A largely nonpolar protein surface poses a problem of fit: a binder must shield it from water without crowding it or burying polar groups that have no partner. The site on V-type ATP synthase subunit F is such a surface, with aliphatic and aromatic side chains spread over helices, strands and loops.

Target: MAVIADPETAQGFRLAGLEGYGASSAEEAQSLLETLVERGGYALVAVDEALLPDPERAVERLMRGRDLPVLLPIAGLKEAFQGHDVEGYMRELVRKTIGFDIKL

Starting design, a 90-residue minibinder: SSKKEKKEKKEKKKKILLEIIIILTIQLILANKENEKENKEFLKKLKKIDSMSLEEIEKIVMDYLDEQAKYNKKFDILKKVIKYYYKKLD

Predicted starting complex, target first:
Amino acid sequence: MAVIADPETAQGFRLAGLEGYGASSAEEAQSLLETLVERGGYALVAVDEALLPDPERAVERLMRGRDLPVLLPIAGLKEAFQGHDVEGYMRELVRKTIGFDIKL
Amino acid sequence: SSKKEKKEKKEKKKKILLEIIIILTIQLILANKENEKENKEFLKKLKKIDSMSLEEIEKIVMDYLDEQAKYNKKFDILKKVIKYYYKKLD
């Protein structure tokens, strides 16, 4: 799996042993996403939703005729776990991924 | 579809769910700087993830979450969400 996020968060994922890719703009994130999809071998690619302004369109365009990767929009670290509804974030993230897998 | 095909789809869904769980767990670890020793041990085990079966990975993740839930309500919430979706896949 791979993660596209701001450079600091991406480094955190790399320290955990995952493929973290830093992006500072939506343009960089889109380029990285296209590269990872073309490279193949990923079951899931997580992307900071702030770096992916139209995730439904990105999934539709990149995933034409493909089962993988699942594109998972994630919230930034501060937003994800500082809000009032941490359970809601976790449930929504899982539901979105299962729904995308079913539709593909 | 064949029985083999149906089993493969179920396993694919379990793999995706487990990857989401790992992402959420790491996000929570990065946002929460407590229990560094146990966090380092967990992350060390994850570095071997490519050589493990889904059952082995699931056990490592769930054992970690069971322990962390004793100290942190957010990990307890994550554990409960995971149990809910595993039940749904069954």

Every structure and binding outcome here is computed, and none is measured. The binder lays helix 1 across the site, supported by helices 2 and 4. Each step makes one substitution in the running best, and it is carried forward only where stated.

## Step 1: position 27

Q: What does Q27->V do in binder helix 1?

A: The variant is predicted to bind more weakly. Glutamine hydrogen-bonds to the target's Y89 and A75 backbone while resting against L77 and F81. Valine's short side chain can form neither bond, which probably explains why no reliable binding arrangement emerges.

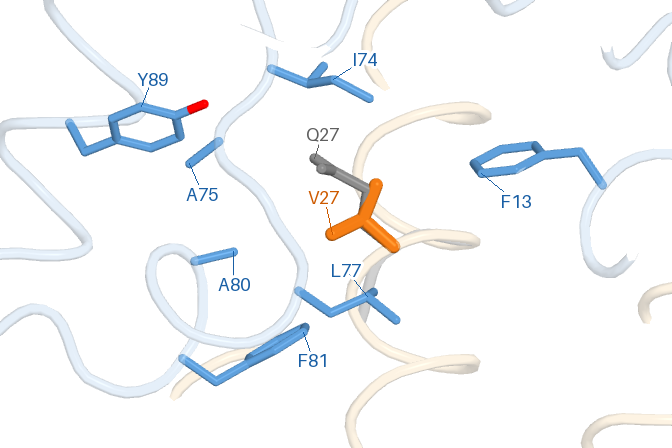
Q27->V on the earlier pose near target A75, L77, F81 and Y89, with the old side chain gray, the new one orange and target residues blue. These views use one predicted model apiece and draw its polar contacts as dashes; the text follows the consensus of the predictions, so the two can differ.

## Step 2: position 22

Q: Does I22->V, also in helix 1, matter?

A: Predicted binding is about the same. Both side chains meet target M1, so isoleucine's extra carbon appears dispensable.

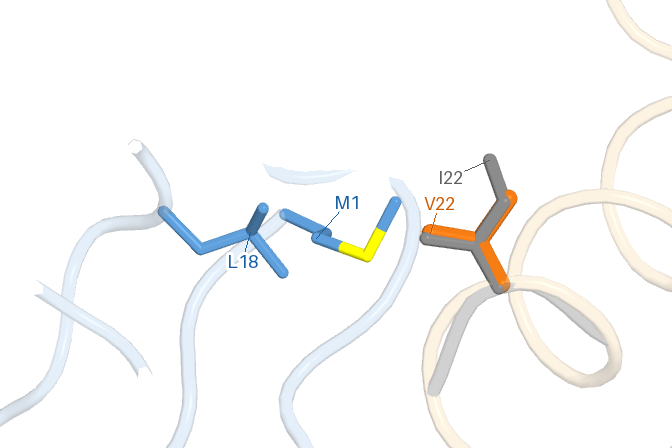
I22->V beside target M1 and L18.

## Step 3: position 13

Q: How does K13->H, earlier in that helix, fare?

A: It leaves predicted binding essentially unchanged. Lysine only grazes target D101 and I102, and histidine merely brushes I98, trading one marginal contact for another.

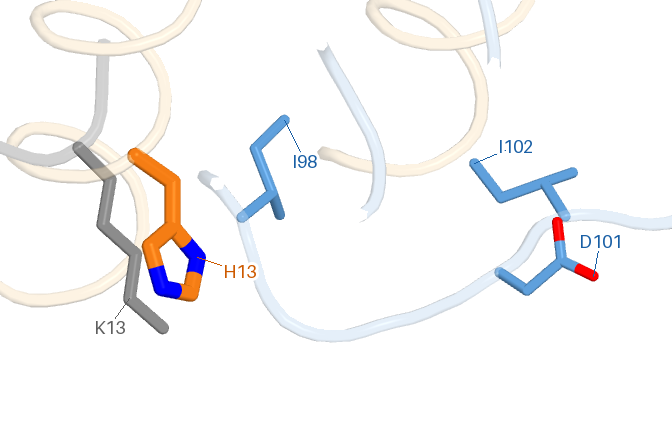
K13->H with target I98, D101 and I102.

## Step 4: position 77

Q: What follows from I77->L in helix 4?

A: The design is predicted to bind about as well, though in a different pose. Isoleucine lies against target E87, whereas leucine meets A43 and L68. Binder L24 loses target Y89, and binder V81 loses target M90 and R91. The new nonpolar contacts may offset those losses.

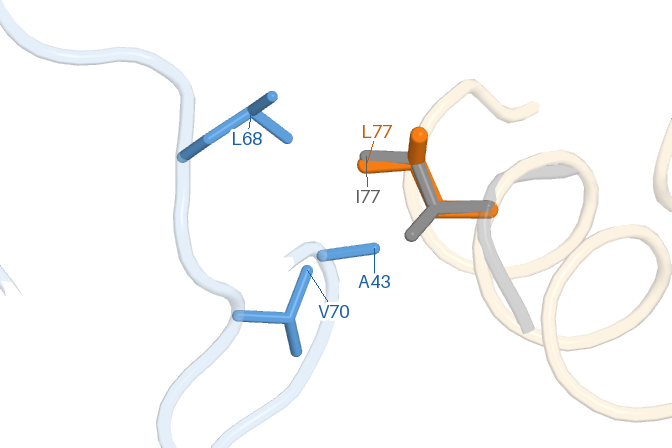
I77->L near target A43, L68 and V70, with the old binder laid onto the new pose.

## Step 5: position 22 again

Q: What happens when I22->W puts a large ring on helix 1?

A: The variant is predicted to bind worse. Isoleucine touches target M1, but with tryptophan the binder cannot be placed confidently. Since valine is tolerated, excess bulk is a plausible cause.

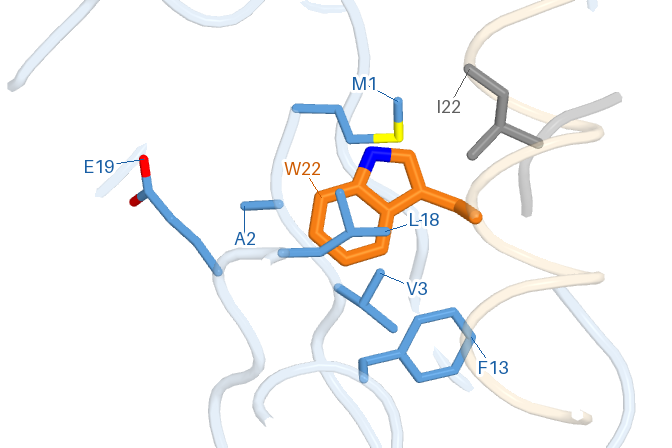
I22->W on the earlier pose, near target M1, V3, F13 and L18.

## Step 6: position 24

Q: How does the middle of helix 1 respond to L24->Y?

A: Weaker binding is predicted. Leucine nestles among target Y89, M90 and L93, while the tyrosine variant has no dependable pose. Its larger ring and polar hydroxyl may fit this nonpolar patch poorly.

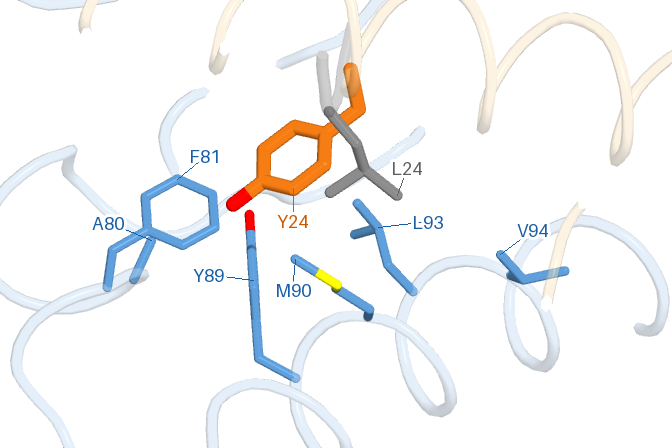
L24->Y on the earlier pose, near target Y89, M90 and L93.

## Step 7: position 12

Q: What is the effect of K12->T in helix 1?

A: This design is predicted to bind worse, and its placement becomes uncertain. Lysine has no steady target partner, so contacts do not explain the result. Threonine's branching near the backbone could weaken the helix.

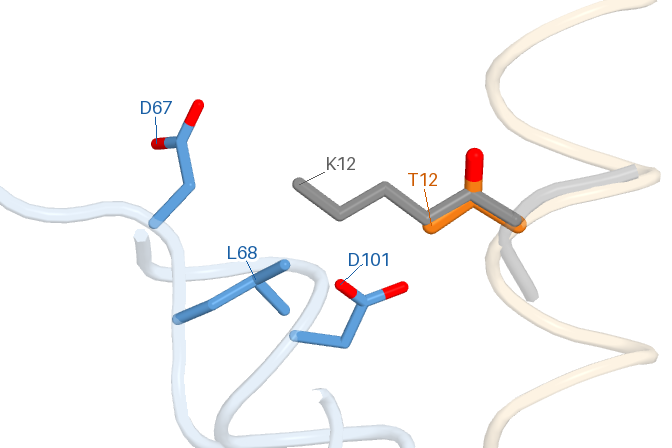
K12->T on the earlier pose, near target D67, L68 and D101.

## Step 8: position 78

Q: Does L78->M in helix 4 change anything?

A: Yes, it is predicted to bind more weakly. Leucine sits against target M90, and with methionine no convincing complex forms in the prediction. Both are nonpolar, so leucine's compact, less flexible shape may matter.

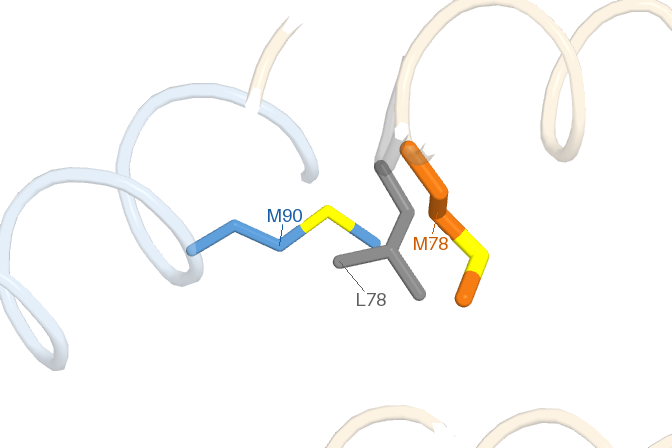
L78->M on the earlier pose, beside target M90.

## Step 9: position 13 again

Q: K13->R keeps a positive charge on helix 1. What results?

A: Predicted binding stays level. Arginine makes fuller contact with target D101 than lysine does, but meeting an opposite charge may bring little when water competes for both groups. The starting design is still the running best.

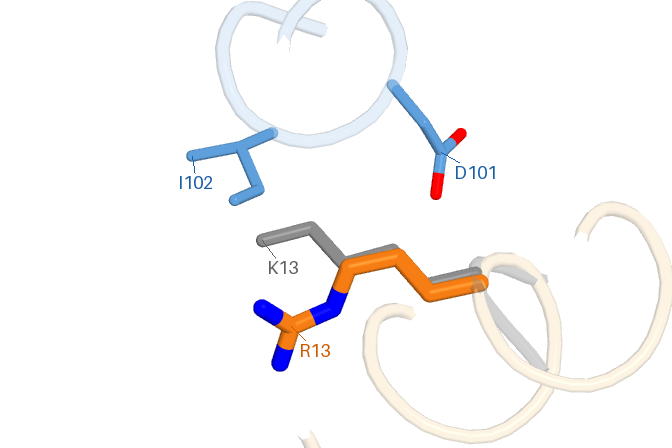
K13->R with target D101 and I102.

## Step 10: position 31

Q: What happens when A31->Y puts a ring late in helix 1?

A: The variant is predicted to bind more tightly and becomes the running best. Alanine scarcely reaches target F81, whereas tyrosine covers L77, F81 and Q82. The pose shifts, and binder K74 loses its hydrogen bond to the target's F81 backbone. The added buried surface seems to outweigh that loss.

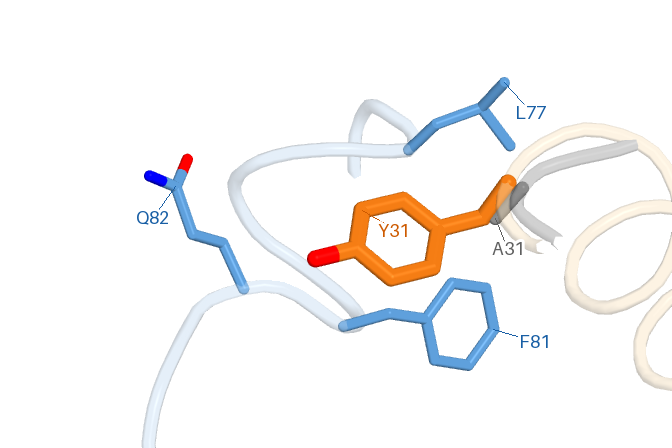
A31->Y with target L77, F81 and Q82.

## Step 11: position 23

Q: How does I23->K, midway along helix 1, fare?

A: It is predicted to bind far more weakly. Isoleucine contacts target M1, and the lysine variant finds no reliable placement. The likely cost is burying a charge in nonpolar surroundings.

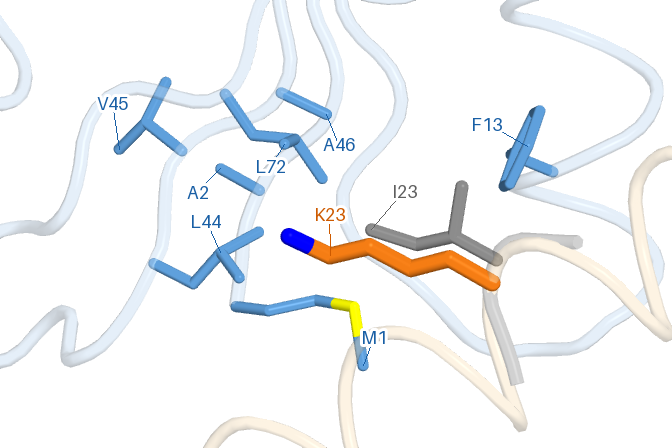
I23->K on the earlier pose, near target M1, F13, L44 and L72.

## Step 12: position 78 again

Q: What does L78->F do in helix 4?

A: The design is predicted to bind worse. Phenylalanine keeps leucine's contact with target M90, but the binder moves, bringing its K12, I16 and Y85 against target L68, V70 and F100, respectively. These gains do not explain the decline. As with methionine, departing from leucine's shape may be the problem.

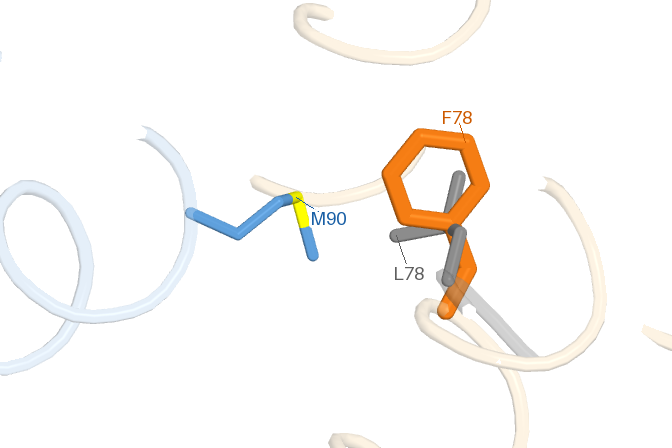
L78->F beside target M90, with the old binder laid onto the new pose.

## Step 13: position 12 again

Q: What comes of K12->L in helix 1?

A: Tighter binding is predicted, and the substitution joins Y31 in the running best. Where lysine has no lasting contact, leucine meets target L68, and a shift in pose brings binder I23 against target V3. Leucine is more hydrophobic than threonine and better suited to helices, which may explain their opposite outcomes.

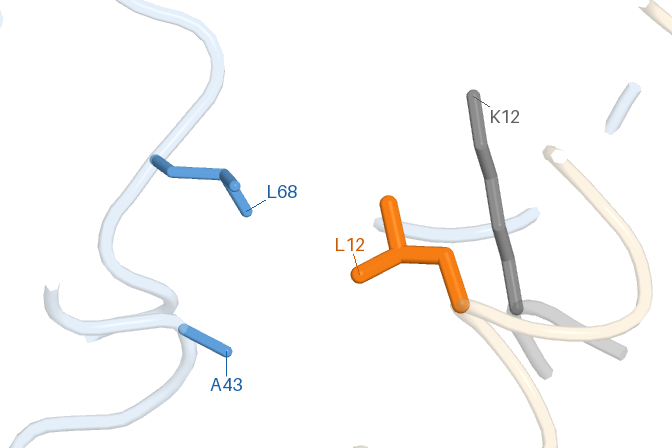
K12->L with target A43 and L68.

## Step 14: position 26

Q: How does helix 1 respond to I26->W?

A: The variant is predicted to bind far worse. Isoleucine fits among target F13, A16 and L18, while tryptophan leaves the pose unresolved. Its double ring is probably too large for that space.

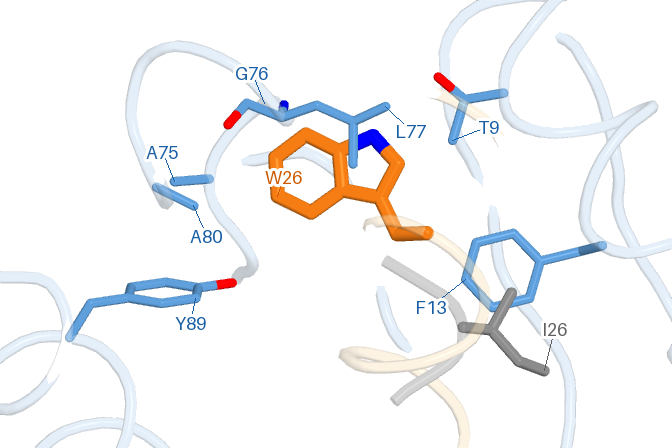
I26->W on the earlier pose, near target T9, F13, L77 and Y89.

## Step 15: position 43

Q: What is the effect of L43->Y in helix 2?

A: This design is predicted to bind better and becomes the running best. Leucine touches only target A16, but tyrosine spans L15 and A16. Its ring plausibly shields more of that target helix.

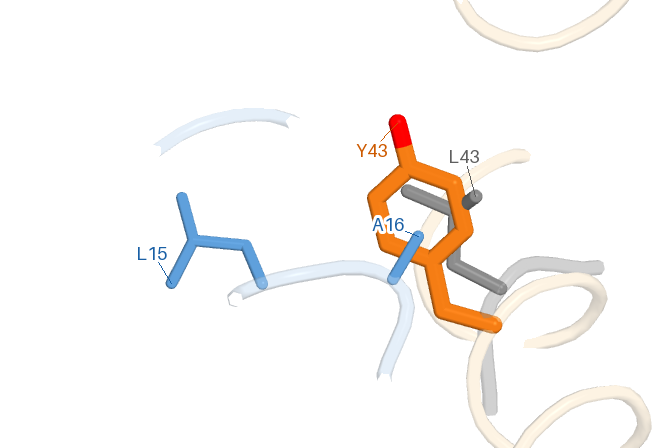
L43->Y with target L15 and A16.

## Step 16: position 77 again

Q: With binder L12, Y31 and Y43 in place, how does I77->L in helix 4 fare?

A: Again, predicted binding hardly changes, so isoleucine stays. Leucine retains the contacts with target E87 and M90 and adds V86, suggesting that either isomer serves.

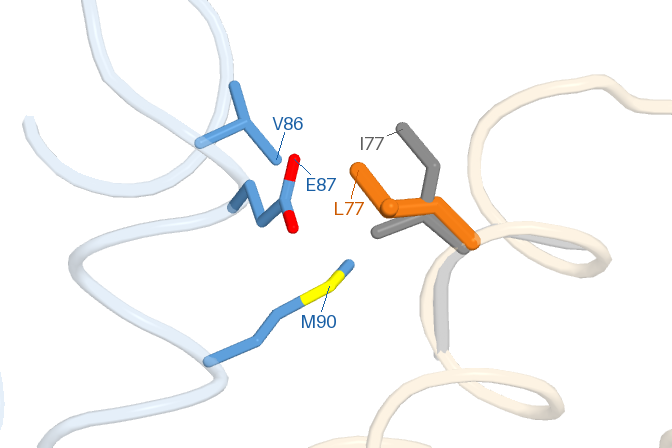
I77->L with target V86, E87 and M90.

## Step 17: position 30

Q: What follows from L30->M in helix 1?

A: The variant is predicted to bind more weakly. Leucine covers target G12 and F13, while methionine keeps only G12. Binder I20 and L24 also lose target L93 and M90, respectively, and binder Q27 loses its hydrogen bond to target Y89. A poorer local fit seems to loosen the helix's other contacts.

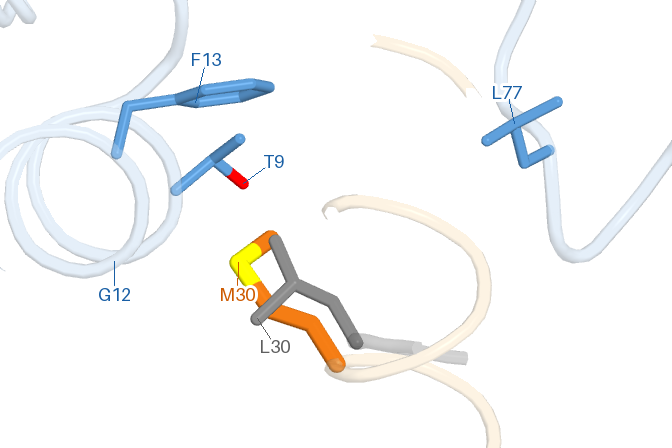
L30->M with target T9, G12, F13 and L77.

## The resulting design

The overall best carries K12->L, A31->Y and L43->Y. It is predicted to bind far better than the start, with a confidently modelled interface.

Final sequence: SSKKEKKEKKELKKKILLEIIIILTIQLILYNKENEKENKEFYKKLKKIDSMSLEEIEKIVMDYLDEQAKYNKKFDILKKVIKYYYKKLD

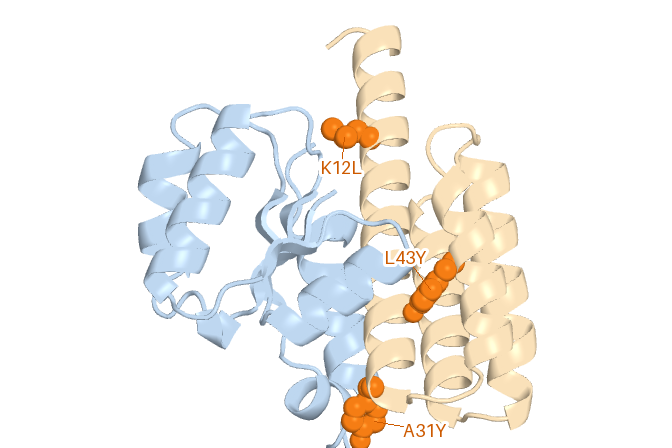
The final complex, with the target pale blue, the binder pale orange and the substituted side chains as orange spheres.

## What this target wants

The predictions favor an aliphatic face on binder helix 1. Its I23, I26 and L30 surround target F13, while its I20 and L24 meet the target helix running through Y89 to T97. Within that face, binder Q27 supplies hydrogen bonds to target Y89 and the A75 backbone. On helix 4, position 78 favors leucine over methionine or phenylalanine against target M90.

The predicted gains lie around this core: leucine at binder position 12 reaches target L68, tyrosine at 31 covers target L77, F81 and Q82, and tyrosine at 43 spans target L15 and A16. Binder positions 13 and 77 tolerate the alternatives tried, and 22 accepts valine.

The predictions disfavor large rings at binder positions 22, 24 and 26, lysine at 23, valine at 27, methionine at 30 and threonine at 12. Overall, they favor preserving the core's shape and hydrogen bonds while extending nonpolar contact at its edges.